User: The target is a bacterial four helix bundle protein.

Target sequence: MIYNLHMSETKESLEKRLKLFCFEIVKLTRSLPKTEENKIFGRQIIRSASSIGANYAEAVYGQTRQEFLHCMSISRKETNETLYWLEMILFVNPGYNIKINPLLEENKQILKIFISSIKTIHKNNSK

Starting binder: MMTVLERVKEELKKGKLSPSQIEDLLDFVGEAVREAGDDNPEAREEAKQAMIAIVEYMRKQAKEQ

A model of the two together, with the target as the first chain:
Amino acid sequence: MIYNLHMSETKESLEKRLKLFCFEIVKLTRSLPKTEENKIFGRQIIRSASSIGANYAEAVYGQTRQEFLHCMSISRKETNETLYWLEMILFVNPGYNIKINPLLEENKQILKIFISSIKTIHKNNSK
Amino acid sequence: MMTVLERVKEELKKGKLSPSQIEDLLDFVGEAVREAGDDNPEAREEAKQAMIAIVEYMRKQAKEQ
Repeated sequence: MIYNLHMSETKESLEKRLKLFCFEIVKLTRSLPKTEENKIFGRQIIRSASSIGANYAEAVYGQTRQEFLHCMSISRKETNETLYWLEMILFVNPGYNIKINPLLEENKQILKIFISSIKTIHKNNSK
Repeated sequence: MMTVLERVKEELKKGKLSPSQIEDLLDFVGEAVREAGDDNPEAREEAKQAMIAIVEYMRKQAKEQ
């Protein structure tokens, strides 16, 4: 798949997008059947999804490029973990694909943003 | 050297895992995913298989009550 993101996203716009994503994750977990796996997966995904935005906010308000890269790398790892939990939630709730698939797609787009941003910063560093 | 899946399967073989032991296994798999990153599809697939094994264990344990 060709990378197809709105590359003009501002730091404030992405921060709001990450908050909305986390909110949608919370709504998803509340809508799931009350099985033991859904309770545990729900706790895990809420932690990882909320950490994406928290670490991004730390990156935005950091004072140095090194602080920015460090916090961005944490957000990237948390975004990848959130994608894993979404895949597992879909696996154990196969009837929920209509609710989950849009979040999977948004999660993948968010991950692409972090990967691309970090690569750009590394390129500028090696010059 | 034991993979994440092999370690999970060894713990599940012991049987009679408490809820906290099951949560510890799930945390272990989640940490492994976080540490492996997004450019390691083999680690991701292994973590998926480990999680499937844990879910199957939980469902089997619930039936035996």

Reply: All structures and binding effects here are computed rather than measured, so they may be mistaken.

User: The binder's Glu35 grazes target Lys77, and its Ala47 rests on target Tyr84 with a backbone hydrogen bond. Do Glu35Gln and Ala47Val together weaken or strengthen the predicted grip?

Reply: They weaken it, so the starting binder remains the working design. Neither new residue keeps a steady contact, and binder Met51 loses target Phe41. Branched valine may crowd Tyr84, but either swap could be responsible.

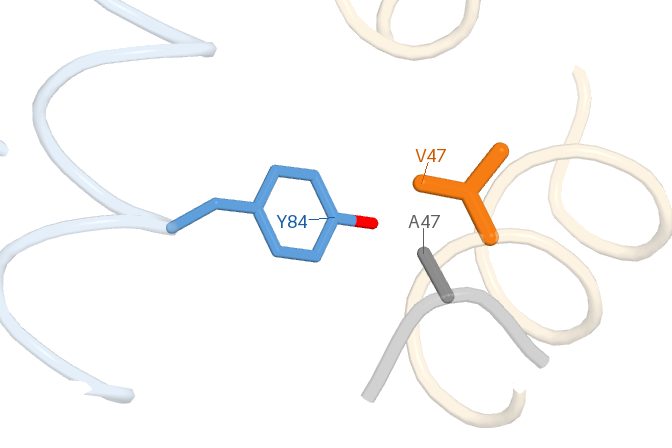
Ala47Val beside Tyr84, with the old side chain gray, the new one orange and the target blue. Here and below, any dashes link polar atoms that lie close in one sampled model; the discussion ignores those that don't recur across predictions.

User: Binder Val33 also lies against Tyr84. Is predicted binding preserved, improved or reduced after Val33Ala?

Reply: Reduced. Alanine still reaches the ring but probably covers less of it, and binder Asp27 loses its hydrogen bond to target Gln44.

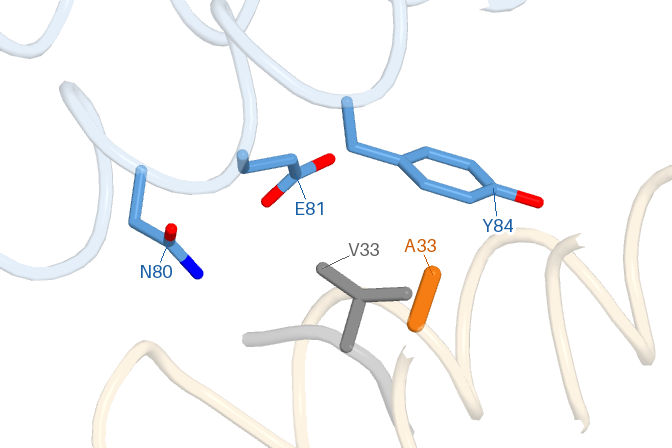
Val33Ala with target Asn80, Glu81 and Tyr84.

User: Binder Met51 nestles among target Phe41, Tyr84, Trp85 and Met88. Is the Met51Asn mutant expected to be less sticky?

Reply: No, stickier, and it becomes the working design. Asparagine touches Tyr84 and Met88 and hydrogen-bonds to Tyr84. Binder Leu26 gains target Trp85 and binder Arg34 pairs with target Glu78, while binder Met58 loses target Glu36. The benefit may come from these shifts as much as from the new hydrogen bond.

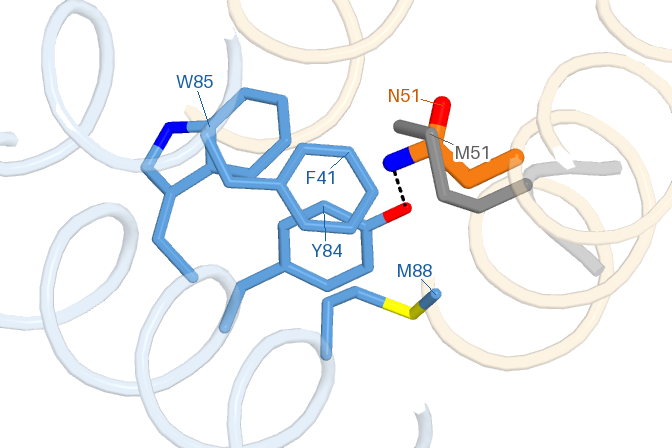
Met51Asn among target Phe41, Tyr84, Trp85 and Met88.

User: Binder Gly30, in the second helix, brushes target Glu81 and Trp85. Is Gly30Pro a predicted gain in affinity?

Reply: No, a large loss, and the mutant cannot be placed reliably on the target. Proline lacks the backbone NH a helix needs, so it probably distorts this one.

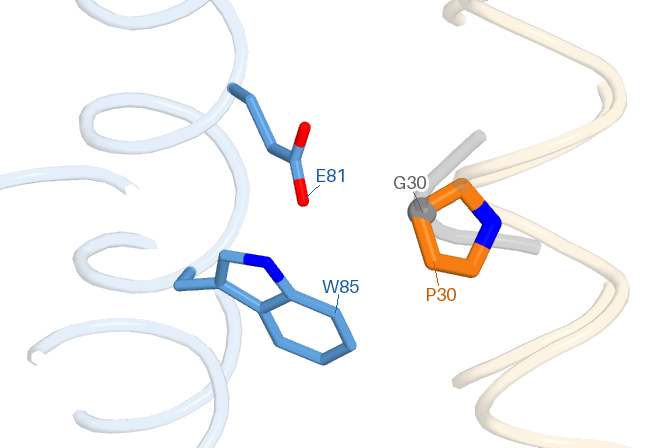
Gly30Pro near target Glu81 and Trp85.

User: Binder Arg44 hydrogen-bonds to target Asn80, leans on Tyr84 and forms a salt bridge with Glu87. What does Arg44Tyr do to the modelled grip?

Reply: It is essentially unchanged, and arginine stays. Tyrosine lies against Tyr84 and Glu87, hydrogen-bonding to the backbone of the first and to the second as well. That plausibly offsets the lost salt bridge.

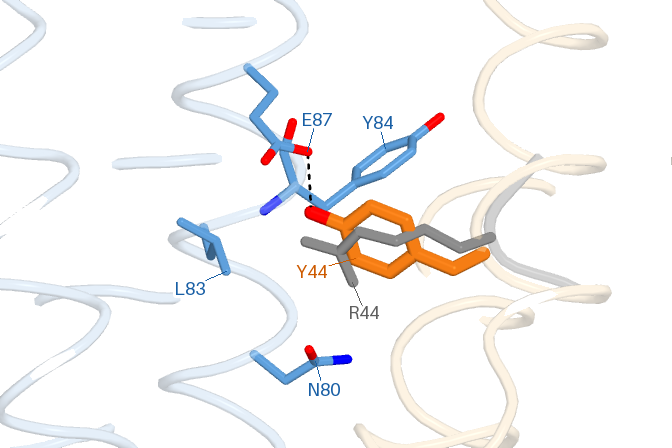
Arg44Tyr with target Asn80, Tyr84 and Glu87.

User: Binder Arg34 forms salt bridges with target Glu78 and Glu81, touches Lys77 and sits near the like-charged Arg47. Does Arg34Asp preserve, improve or reduce predicted binding?

Reply: It reduces it sharply, leaving no dependable binding arrangement. A short acid facing two glutamates probably turns attraction into repulsion.

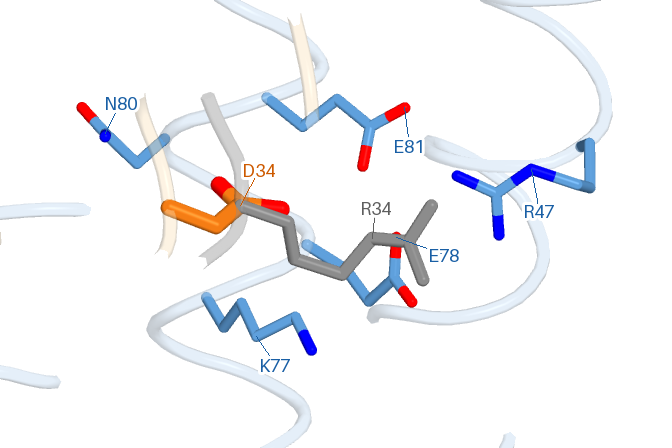
Arg34Asp near target Arg47, Glu78 and Glu81.

User: At that same arginine between the glutamates, does Arg34Lys make the binder less sticky in the model?

Reply: Yes, much less. Lysine keeps both salt bridges and touches Lys77, but no longer lies against Glu81, and binder Leu26 loses Trp85. Charge alone seems insufficient, and arginine's broad, flat tip may fit better.

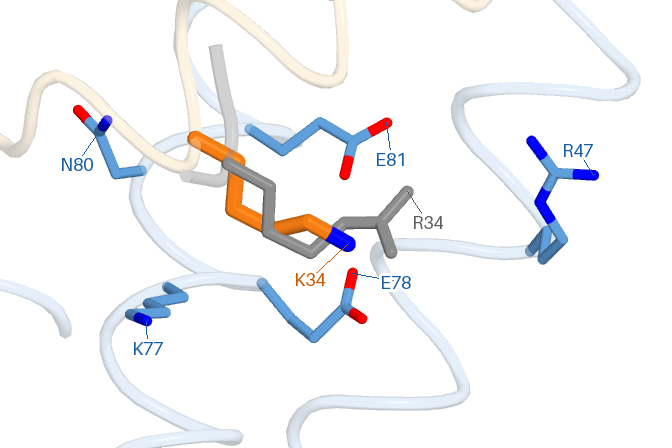
Arg34Lys near target Lys77, Glu78 and Glu81.

User: In the binder's loop, Asp38 forms a salt bridge with target Arg76 and touches Asn80, Leu111 and Ile115. Is Asp38Ser expected to raise affinity?

Reply: No, it lowers it greatly. Serine keeps only a hydrogen bond to Arg76. Losing both the charge pair and the packing apparently outweighs the contacts that binder Glu35 and Met58 gain.

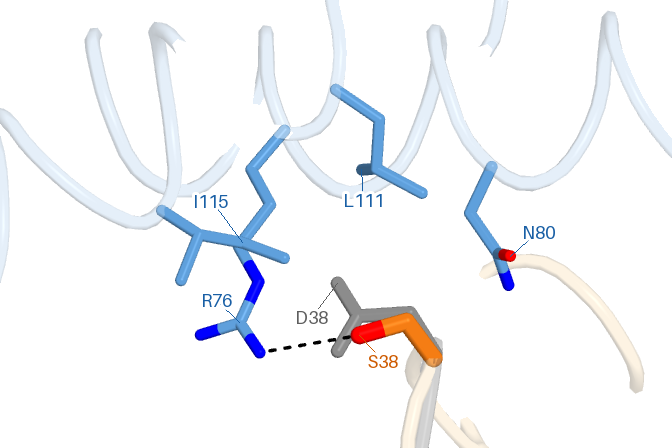
Asp38Ser with target Arg76, Asn80, Leu111 and Ile115.

User: Binder Asp27 hydrogen-bonds to target Gln44. Does Asp27Ser loosen or tighten the predicted grip?

Reply: It tightens it, and this mutant becomes the working design. Serine only skims Gln44, but binder Glu35 gains a salt bridge with Lys77 and Met58 regains Glu36, while Leu26 loses Trp85. The binder may settle differently, though the local contacts don't explain the gain.

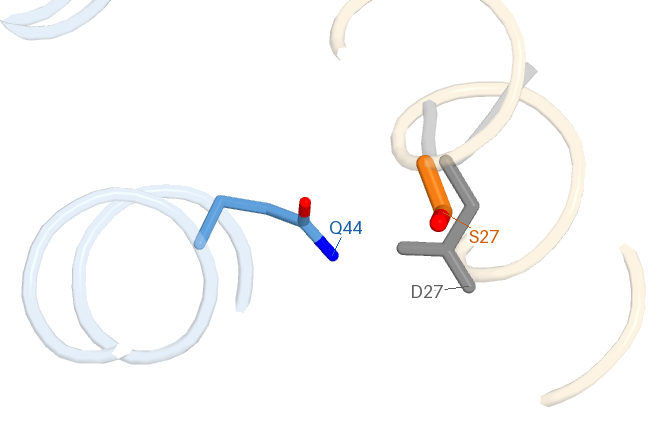
Asp27Ser beside target Gln44.

User: Binder Val29 makes only glancing contact with Tyr84. After Val29Ala, is computed binding preserved, improved or reduced?

Reply: Reduced. Alanine's contact is just as faint, but binder Arg34 stops resting on Glu78 and Glu35 loses a backbone hydrogen bond to Lys77. The effect is probably indirect.

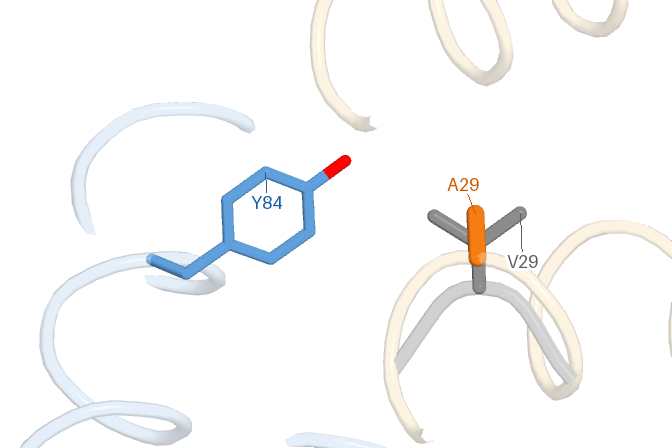
Val29Ala near target Tyr84.

User: Suppose Val29Ala, at the edge of Tyr84, comes with Arg44Tyr, replacing the arginine that holds Asn80, Tyr84 and Glu87. Is that mutant predicted to be less sticky?

Reply: Yes, so neither swap is kept. Tyrosine again bonds to Tyr84 and Glu87, and binder Ser27 bonds to Gln44, but the salt bridges to target Glu78 and Lys77 disappear. Tyrosine evidently fails to offset the cost of Val29Ala.

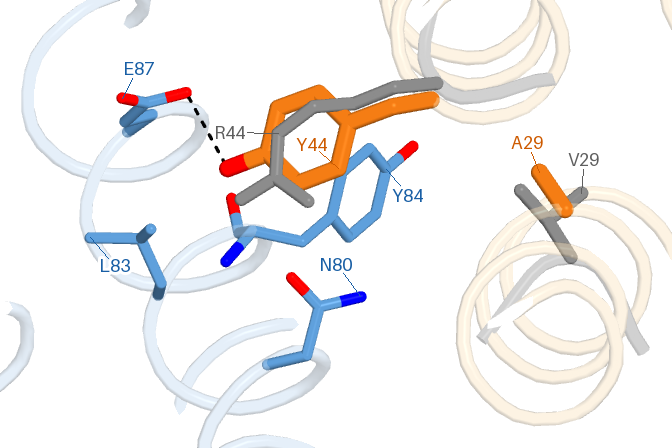
Arg44Tyr and Val29Ala with target Asn80, Tyr84 and Glu87.

User: Binder Leu26 rests on target Ile40 and Phe41, and Val29 still grazes Tyr84. Do Leu26Ser and Val29Ala together give a predicted affinity gain?

Reply: Yes, and both enter the working design. The new residues hardly touch the target, but binder Asn51 now lies against Phe41 and Trp85 instead of Tyr84, keeping its hydrogen bond. Removing bulk may let it settle there. Since Val29Ala alone does worse, Leu26Ser appears to make the difference, though it may depend on its partner.

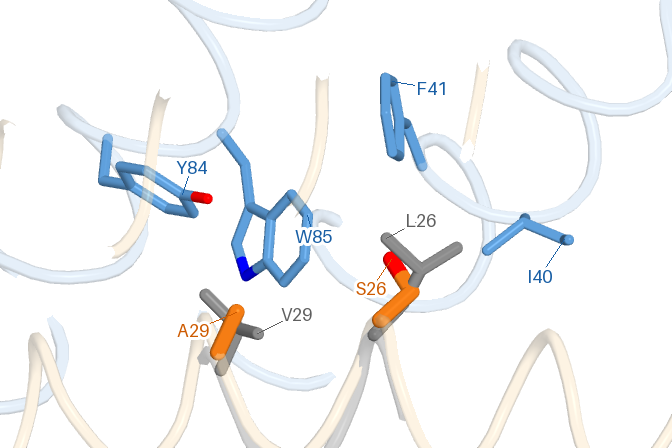
Leu26Ser and Val29Ala with target Ile40, Phe41, Tyr84 and Trp85.

User: Binder Val55 sits against target Glu37, Phe41 and Val92. Does Val55Asp weaken or strengthen the modelled grip?

Reply: It weakens it severely, and no trustworthy placement emerges. Burying a charge against oily side chains, next to a glutamate, is likely to be costly.

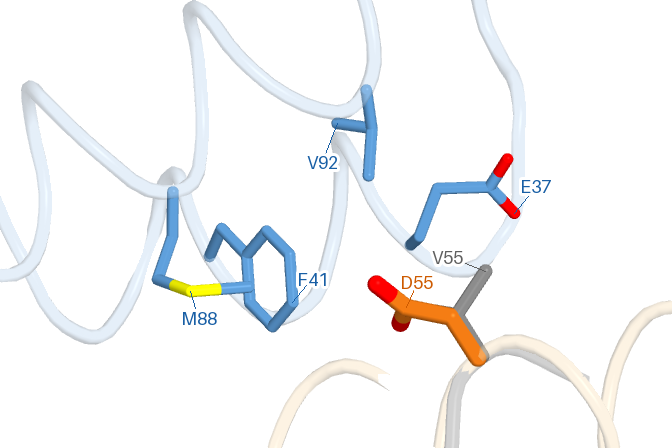
Val55Asp laid onto the earlier design's pose, with target Glu37, Phe41 and Val92.

User: Binder Arg44 still engages Asn80, Tyr84 and Glu87. Is predicted binding preserved, improved or reduced with Arg44Gln?

Reply: Preserved, and the working design stands. Glutamine leans on Tyr84 and hydrogen-bonds to Glu87, as tyrosine does, which suggests that these contacts suffice without a charge.

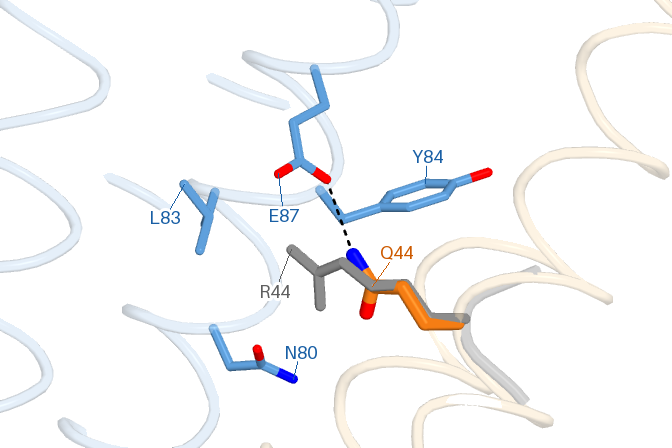
Arg44Gln with target Asn80, Tyr84 and Glu87.

User: Binder Glu35 now has a salt bridge with target Lys77. Would Glu35Asp be less sticky in the model?

Reply: No, about equally sticky, and glutamate stays. The shorter aspartate scarcely reaches Lys77, so that bridge seems to contribute little.

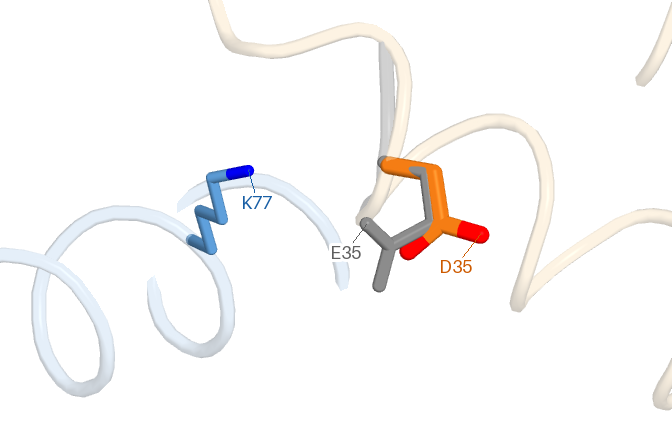
Glu35Asp beside target Lys77.

User: Binder Asn51 touches Phe41, Trp85 and Met88 and hydrogen-bonds to Tyr84. Is Asn51Met a predicted gain in affinity?

Reply: No, affinity is about unchanged, and asparagine stays. Methionine covers Phe41, Trp85 and Met88 without the hydrogen bond. Asparagine's earlier advantage apparently depends on its surroundings, which now include the swaps at 26, 27 and 29.

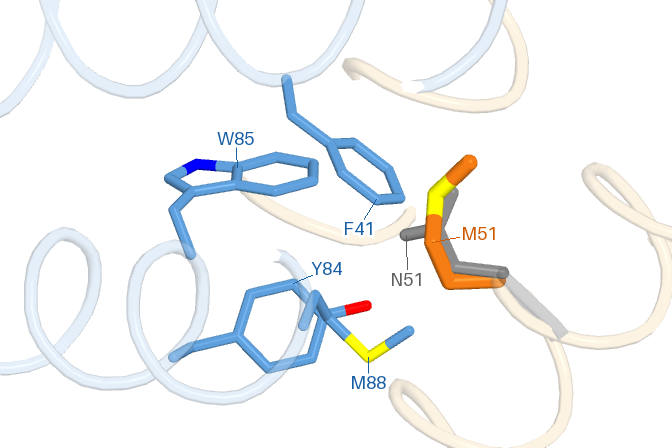
Asn51Met among target Phe41, Tyr84, Trp85 and Met88.

User: Which design is best overall?

Reply: The one carrying Leu26Ser, Asp27Ser, Val29Ala and Met51Asn. It is predicted to bind far better than the starting binder, with a confidently modelled interface.

Final sequence: MMTVLERVKEELKKGKLSPSQIEDLSSFAGEAVREAGDDNPEAREEAKQANIAIVEYMRKQAKEQ

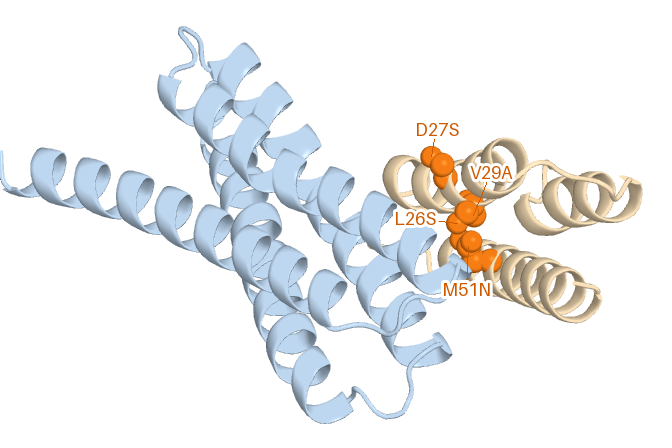
The final complex, with the target pale blue, the binder pale orange and the changed side chains as orange spheres.

User: What does this target want from a binder?

Reply: The predictions favor three anchors on the binder: arginine at 34 for target Glu78 and Glu81, aspartate at 38 for Arg76, and a nonpolar residue such as valine at 55 for Phe41 and Val92. Around target Tyr84, they favor valine at 33 and perhaps a small residue at 47.

Serine is favored at 27, as is serine at 26 paired with alanine at 29. Other binder positions are more forgiving: 44 accepts arginine, tyrosine or glutamine, 35 takes either acid, and 51 takes asparagine or methionine in the final setting.

The predictions argue against proline at 30, an acid at 34 or 55, serine at 38, alanine at 29 on its own, and even the conservative change to lysine at 34.